Side-chain edits in an antibody Fv directed at a Bosea RNA polymerase alpha subunit C-terminal domain-containing protein

Target sequence: MPHRLPRVARNVLLHGRYAHVGGRSLKQRGQKLSEIAAAYSLGELLEEPGIGLTRAREIEAWLNLQGLGLRPAVPIAMTASAPANLGG

Starting Fv, numbered sequentially within VH and within VL: VH: EVQLVESGGGLVQPGGSLRLSCAASGFTFSYYPMNWVRQAPGKGLEWVSYIFRSGGVAYYADSVKGRFTISRDNAKNSLYLQMNSLRAEDTAVYYCARLNSGGTDGGDWIGFDYWGQGTLVTVSS VL: DIVMTQSPLSLPVTPGEPASISCRSSQSVEDSFGDNYLDWYLQKPGQSPQLLIYLASRRYSGVPDRFSGSGSGTDFTLKISRVEAEDVGVYYCMQRLDDYTFGQGTRLEIK

Backbone model:
Amino acid sequence: MPHRLPRVARNVLLHGRYAHVGGRSLKQRGQKLSEIAAAYSLGELLEEPGIGLTRAREIEAWLNLQGLGLRPAVPIAMTASAPANLGG
Amino acid sequence: EVQLVESGGGLVQPGGSLRLSCAASGFTFSYYPMNWVRQAPGKGLEWVSYIFRSGGVAYYADSVKGRFTISRDNAKNSLYLQMNSLRAEDTAVYYCARLNSGGTDGGDWIGFDYWGQGTLVTVSS
Amino acid sequence: DIVMTQSPLSLPVTPGEPASISCRSSQSVEDSFGDNYLDWYLQKPGQSPQLLIYLASRRYSGVPDRFSGSGSGTDFTLKISRVEAEDVGVYYCMQRLDDYTFGQGTRLEIK
Repeated sequence: MPHRLPRVARNVLLHGRYAHVGGRSLKQRGQKLSEIAAAYSLGELLEEPGIGLTRAREIEAWLNLQGLGLRPAVPIAMTASAPANLGG
Repeated sequence: EVQLVESGGGLVQPGGSLRLSCAASGFTFSYYPMNWVRQAPGKGLEWVSYIFRSGGVAYYADSVKGRFTISRDNAKNSLYLQMNSLRAEDTAVYYCARLNSGGTDGGDWIGFDYWGQGTLVTVSS
Repeated sequence: DIVMTQSPLSLPVTPGEPASISCRSSQSVEDSFGDNYLDWYLQKPGQSPQLLIYLASRRYSGVPDRFSGSGSGTDFTLKISRVEAEDVGVYYCMQRLDDYTFGQGTRLEIK
């Protein structure tokens, strides 16, 4: 496990979907990379350009070393999420 | 080929309003934060505003905050700057600029790699 | 705000000779990962700015290798090893660690 995020992962977090969680400036975001990363679910990370499953799992592992984790998500397709029409 | 084309500049009186547009082509517009940068005649470059790729978050230089609004329409590949309460010191050529933050491949945060030709805004009575 | 100060403001150069432009920031533009968020741009007469150097020392695609950048923290230098007529224009440094701030520009001229 790297002590720091790979450059590609860091750069995606600094400009991606949740970059604003770290603040307005690049300096502020760089100081809050763990908060930015923790705002993502795994699925959301995979939507970022340059982030495949390997990179996403590296980010997750990096968070885990700090006692943190990605935001959990339950795919709707994997749950019986349409119960209103299940009546007989 | 990457292209950025500004329009909407012109002559306006102090206190007036003007809306600038920037048409983008040759790249996936929604992958890049966009910026406005201005240059007063005979003067240097001054950053004006930044907007996130999604359009949901924007930042402004103090000199324009509260008067200018940056926005984007990713479906139309277009960036906008609404300028209200214009002042003489807002007279400048306004450039739209792409911030290459490595969004297409997660690489280096390269900076302002493409600029439009600029559109002149003159605020005069 | 991080203030960027360039020197000299005017730089007459004989073609074929080297040129050097200094850029100093009021605060460090280096992040905790060691990257210096300092770019150099050239604005040729009548044209829009174009990127030359990013992250203090990285040459942008298509930029001739006679251009090089160096420095870290608060002190940065752009060097042109052999000035050509096409290099005439105004050179700007810009920091992007804390918002975006340009230096005042250095006008390079052929004498």

The site is largely helical and rich in basic residues. Target Arg4, Arg7, Arg10, Leu26 and Lys27 face mainly VL; His15, His20, Glu48 and Pro49 face VH; and Arg24 meets both chains. Binder residues are marked VH or VL, and unmarked residues belong to the target. All structures and binding effects are computed predictions, not measurements. Each variant is compared with the parent sequence, the best design up to that point.

Following VH Y31D/VL D98N, predicted binding is weaker than that of the parent sequence. VH Tyr31 in CDR-H1 rests against Pro49, which the shorter Asp only grazes, and VH Phe52 loses contact with Arg29. VL residue 98 in CDR-L3 remains marginal to Ser25 but gives up its negative charge. Either edit could be responsible, and neither is kept.

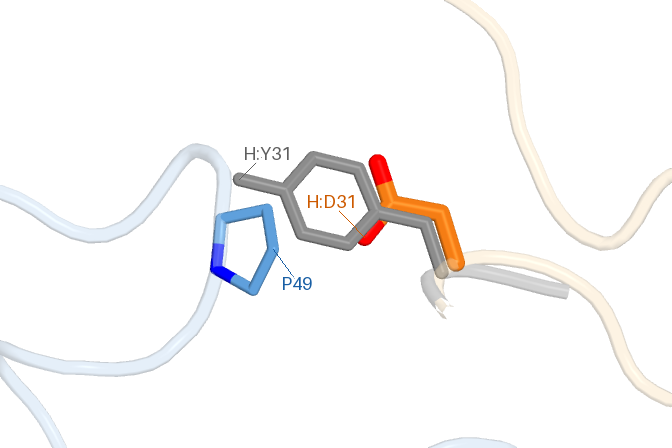
VH Y31D beside Pro49, with the old side chain in gray, the new one in orange and target residues in blue. Throughout, dashed lines are the polar contacts of just the one model drawn; only those that persist from model to model count as bonds in the text.

For VL R58F, the prediction is essentially no change. VL Arg58 in CDR-L2 lies near the like-charged Arg7, whereas Phe makes no lasting target contact. Any repulsion removed appears to be minor, and the parent sequence stands.

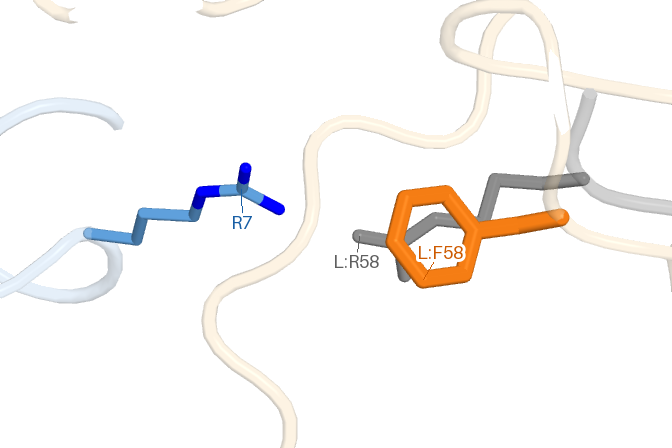
VL R58F with target Arg7.

When VL Y37W is modeled, the complex is about as stable as before. Both rings lie against Leu26 from CDR-L1, so the larger one seems to add no useful packing. VL Tyr37 stays.

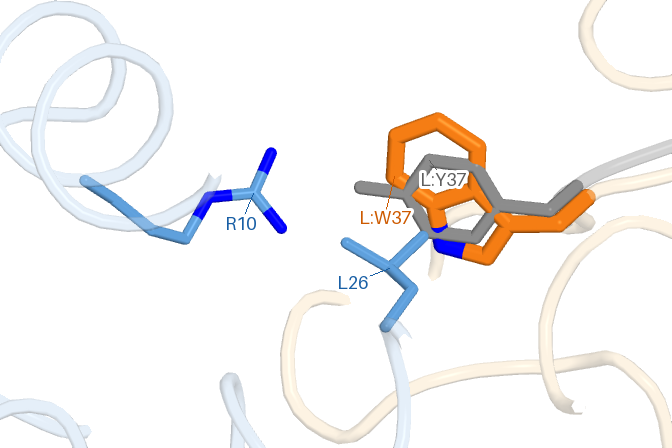
VL Y37W with target Arg10 and Leu26.

With VH G106D/VL L97W, the target is predicted to be bound more tightly. VL Trp97 in CDR-L3 preserves the main-chain hydrogen bonds and side-chain contacts of Leu with Leu26 and Lys27. Its neighbor VL Asp98 gains a hydrogen bond to Ser25 and contact with Lys27, while VL Phe33 leaves Leu33. In CDR-H3, VH Asp106 only skims Arg7 and Val8. A broader nonpolar face and extra negative charge could each suit this site, so the credit cannot be divided. Both edits enter the parent sequence.

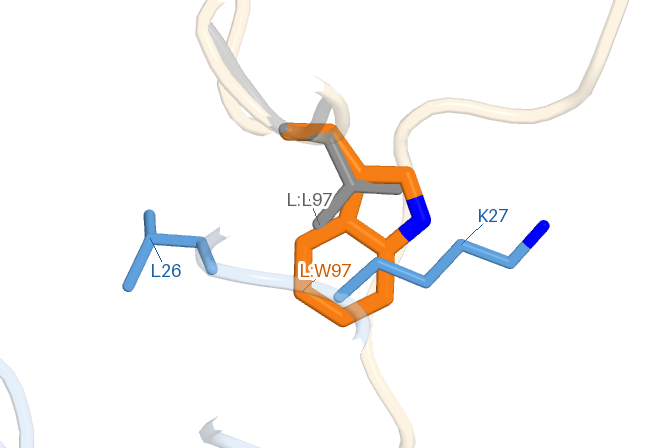
VL L97W with target Leu26 and Lys27.

VH R53K is predicted to leave binding unchanged. Lys retains the salt bridge from CDR-H2 to Glu48 and also touches Gly16, while VL Tyr37 gains a hydrogen bond to Arg10. Either cation appears adequate opposite Glu48, and VH Arg53 remains.

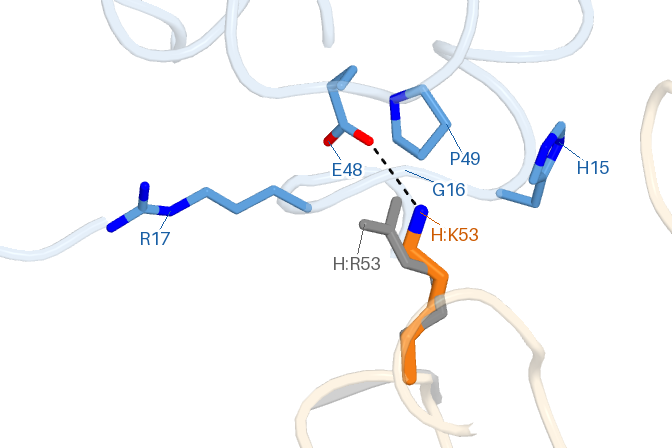
VH R53K with target His15, Gly16, Arg17, Glu48 and Pro49.

Modeling VL W97D strongly destabilizes the complex. Asp forms a salt bridge with Lys27 and hydrogen bonds to the target backbone, but loses the packing against Leu26 and the main-chain pairing with Lys27. VL Asp98 also loses its Ser25 hydrogen bond. The new polar contacts apparently cannot replace the nonpolar cover that Leu or Trp provides, and VL Trp97 is retained.

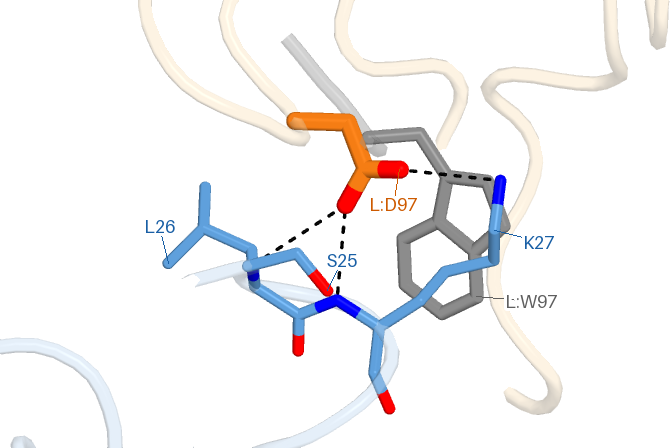
VL W97D with target Ser25, Leu26 and Lys27.

Following VH F52V/VL D99Y, binding is predicted to be far weaker. In the parent sequence, VH Phe52 in CDR-H2 sits against Ala19, His20 and Arg29, and VL Asp99 in CDR-L3 forms a salt bridge with Arg24. The variant cannot be placed reliably on the target, so its contacts are unknown. Loss of the ring, the charge or both may be the cause, and the pair is discarded.

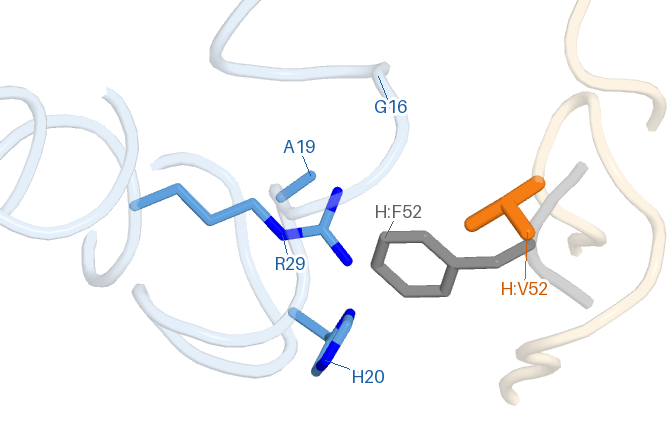
VH F52V with target Gly16, Ala19, His20 and Arg29.

For VH Y59L, the expected result is much weaker binding. Both Tyr and Leu contact Arg24 from CDR-H2, so the contacts alone do not explain the drop. A flat aromatic ring can stack with a guanidinium group in a way that Leu cannot, which may be the difference. VH Tyr59 stays.

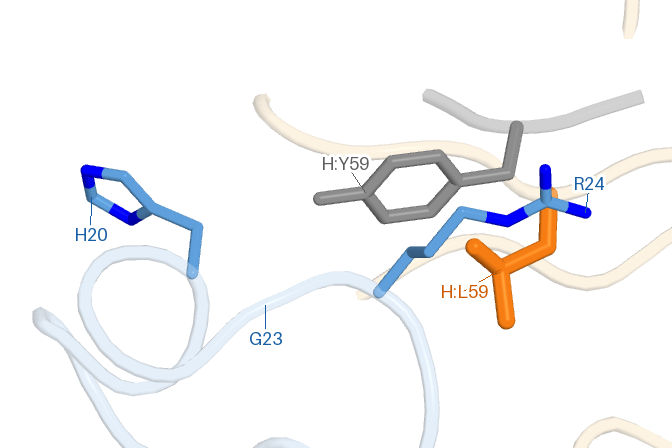
VH Y59L with target His20, Gly23 and Arg24.

When VH Y31F is modeled, the complex is essentially unaffected. Phe meets Pro49 just as Tyr does, suggesting that the hydroxyl is dispensable here. The edit is not carried forward.

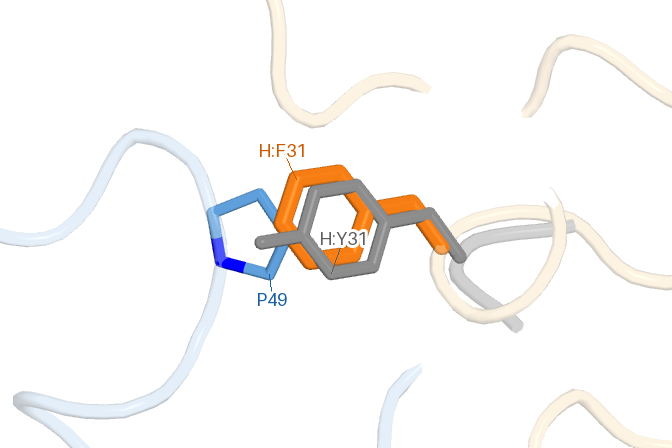
VH Y31F with target Pro49.

With VH V57L/Y59D, predicted binding falls below that of the parent sequence. VH Leu57 keeps the CDR-H2 contact with His20, VH Asp59 adds a salt bridge to Arg24, and VH Trp109 engages Asn11 and Leu14 more fully. However, the backbone of framework residue VH Tyr60 loses its hydrogen bond to Arg24. The result fits a preference for a ring at VH 59, although V57L may contribute. Neither edit is kept.

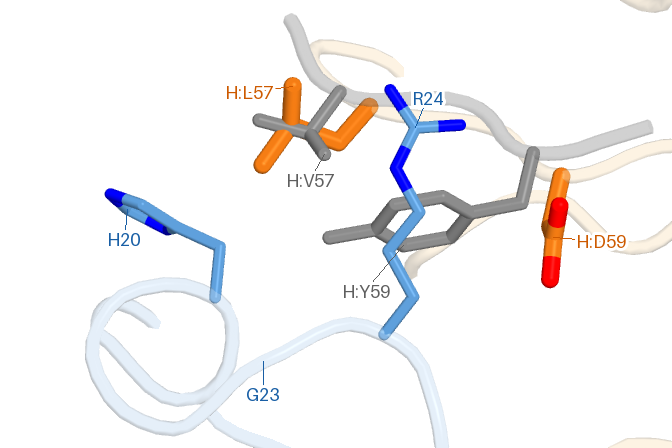
VH V57L/Y59D with target His20, Gly23 and Arg24.

VL F33Y is predicted to improve binding. In CDR-L1, Tyr keeps the contacts of Phe with Arg4 and Arg10 and adds a hydrogen bond to the backbone of Leu5, presumably through its hydroxyl. It also lies against Arg7 and hydrogen-bonds to it through its own main chain, while VL Arg58 is no longer close to that arginine. The hydroxyl probably anchors a ring already suited to these arginines. The edit joins the parent sequence.

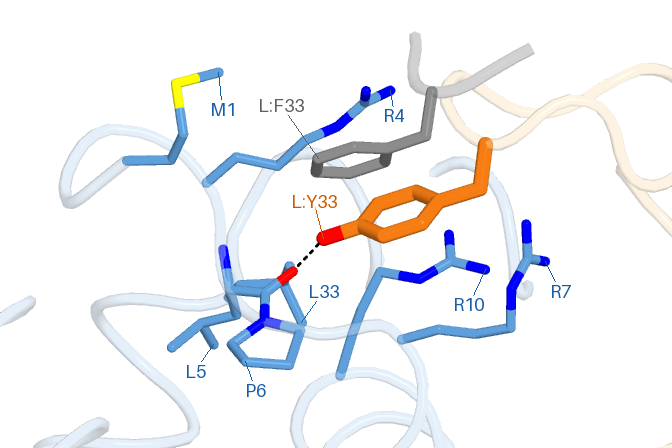
VL F33Y with target Met1, Arg4, Leu5, Pro6, Arg7, Arg10 and Leu33.

When VH W109D is modeled, the complex is stabilized. VH Trp109 in CDR-H3 leans on Asn11 and His15; Asp gives up Asn11 but stays against His15 and hydrogen-bonds to it. Elsewhere, VH Arg53 reaches Gly16 and VL Asp98 loses its bond to Ser25. A small acidic side chain may suit this polar patch on a basic target better than a bulky ring does. VH Asp109 is carried forward.

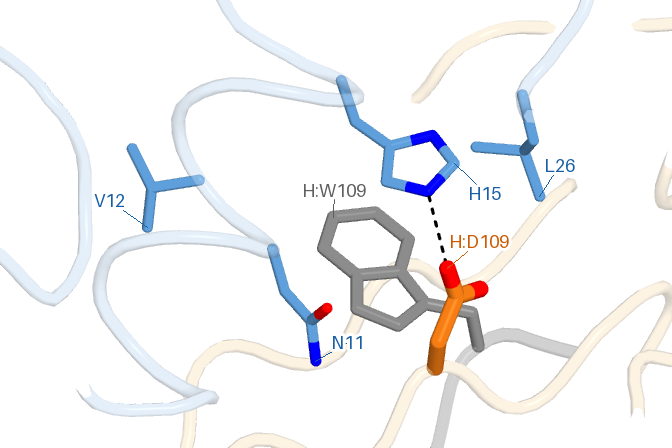
VH W109D with target Asn11, Val12, His15 and Leu26.

Following VH S101A, the target is expected to be bound as well as by the parent sequence. Ser and Ala both touch His15 from CDR-H3, so the hydroxyl appears to contribute little. VH Ser101 remains.

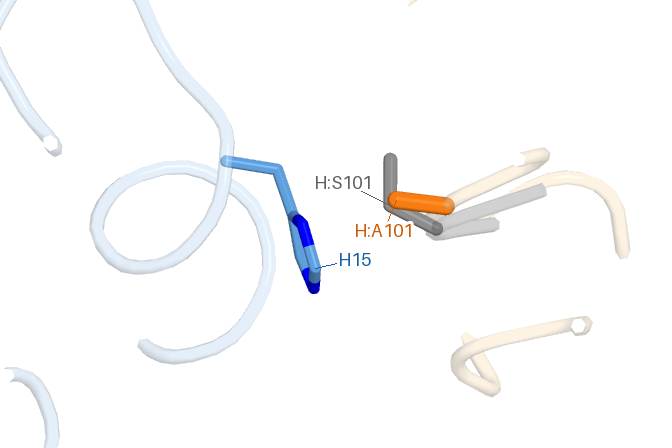
VH S101A with target His15.

For VH Y59D/D109H, the prediction is weaker binding. VH His109 preserves both the contact and the hydrogen bond with His15, though without the negative charge. VH Asp59 touches Arg24 with no salt bridge, and the VH Tyr60 backbone bond is again lost, while VL Asp98 regains Ser25. Removal of VH Tyr59 is a plausible cause, given the earlier variants, but a cost from D109H cannot be excluded. The pair is dropped.

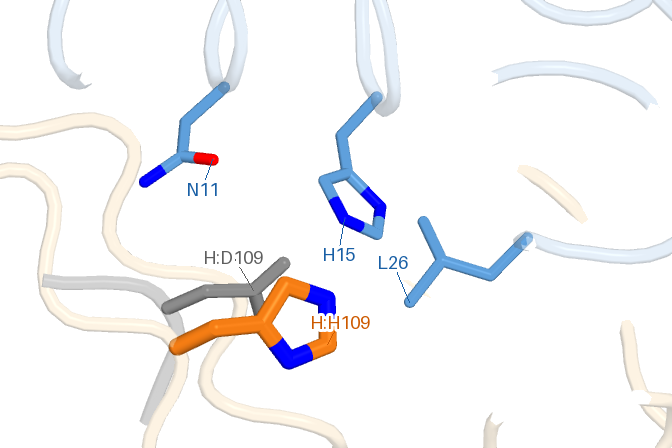
VH D109H with target Asn11, His15 and Leu26.

Modeling VH G102L leaves the stability of the complex about the same. Gly at this CDR-H3 position has no persistent contact, whereas Leu reaches Pro49. The added contact seems to be worth little, perhaps because VH Tyr31 already covers that proline. The parent sequence is unchanged.

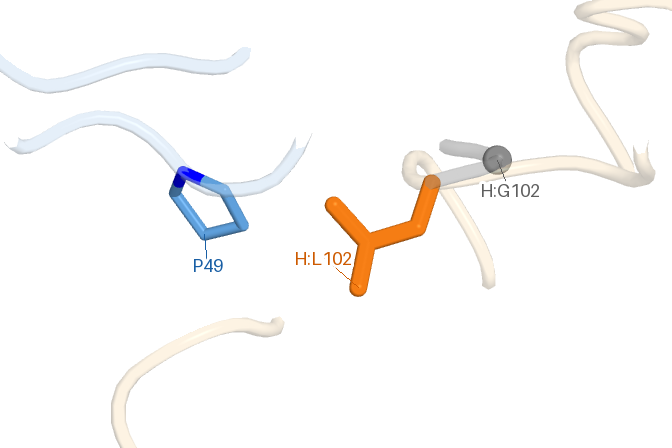
VH G102L with target Pro49.

With VH R53K, now tried on the current parent sequence, predicted binding holds level. Arg and Lys each touch Gly16 and pair with Glu48, again suggesting that the two cations are interchangeable. VH Arg53 is kept.

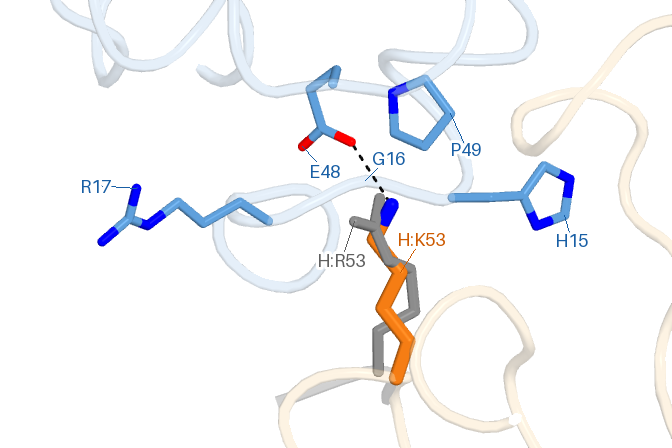
VH R53K with target His15, Gly16, Arg17, Glu48 and Pro49.

VH G102L/VL S32D is expected to make no difference to binding. VH Leu102 meets Pro49, and VL Tyr37 gains a hydrogen bond to Arg10. VL residue 32 in CDR-L1 bonds to Arg4 through its main chain as either Ser or Asp, and the new carboxylate forms no salt bridge, which may explain the lack of effect. Neither edit is adopted.

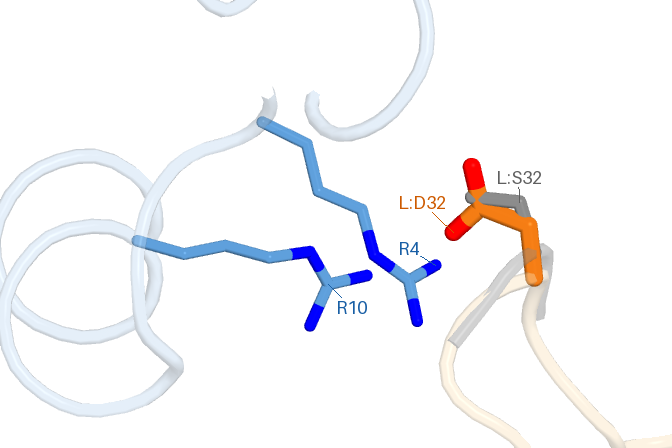
VL S32D with target Arg4 and Arg10.

When VH G56N/G102L is modeled, the complex is neither stabilized nor destabilized appreciably. VH Asn56 in CDR-H2 brushes His20, where Gly had no stable contact, and VH Leu102 again reaches Pro49. VL Tyr37 bonds to Arg10, while VH Arg53 leaves Gly16. These shifts appear peripheral, and the parent sequence stands.

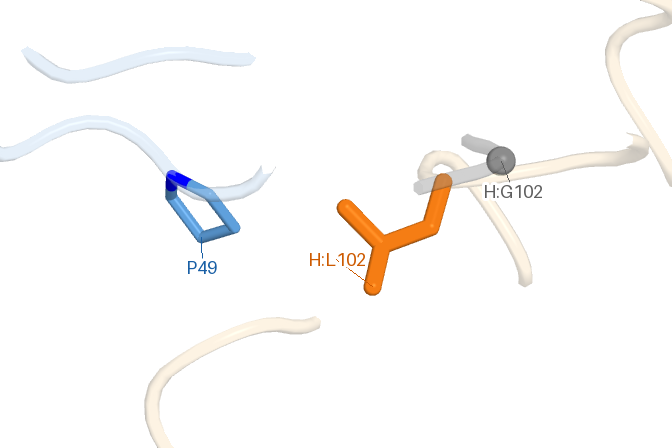
VH G102L with target Pro49.

The best design overall carries VH G106D/W109D and VL F33Y/L97W. It is predicted to bind far better than the starting Fv, and its interface is modeled with confidence.

Final sequence: VH: EVQLVESGGGLVQPGGSLRLSCAASGFTFSYYPMNWVRQAPGKGLEWVSYIFRSGGVAYYADSVKGRFTISRDNAKNSLYLQMNSLRAEDTAVYYCARLNSGGTDDGDDIGFDYWGQGTLVTVSS VL: DIVMTQSPLSLPVTPGEPASISCRSSQSVEDSYGDNYLDWYLQKPGQSPQLLIYLASRRYSGVPDRFSGSGSGTDFTLKISRVEAEDVGVYYCMQRWDDYTFGQGTRLEIK

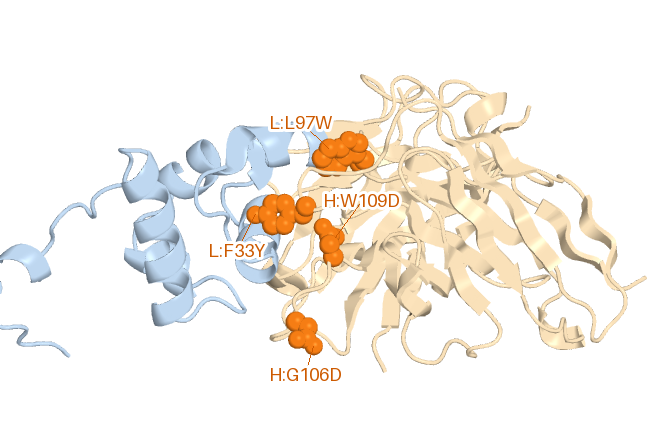
The final complex, with the target in pale blue, the Fv in pale orange and side chains that differ from the start as orange spheres.

The predictions favor aromatic rings and acidic groups placed against this basic surface. Tyr is preferred at VL 33, where it lies among Arg4, Arg7 and Arg10 and bonds to the Leu5 backbone, and at VH 59 against Arg24. VL 97 favors a large nonpolar side chain over Leu26 and Lys27, and VH 109 favors Asp over Trp beside His15. The salt bridges from VL Asp31 and VL Asp35 to Arg10 and from VL Asp35 to Arg7 persist, though they are untested. VH Phe52 and VL Asp99 are best preserved, since replacing them together is very costly in the model, and VH Asp106 is supported only alongside VL Trp97.

The model accepts Arg or Lys at VH 53, Tyr or Phe at VH 31, and Tyr or Trp at VL 37, and extra contacts from VH 56 and VH 102 bring no clear gain. The main thing to avoid is giving up the ring at VH 59 or the nonpolar bulk at VL 97, even in exchange for a salt bridge.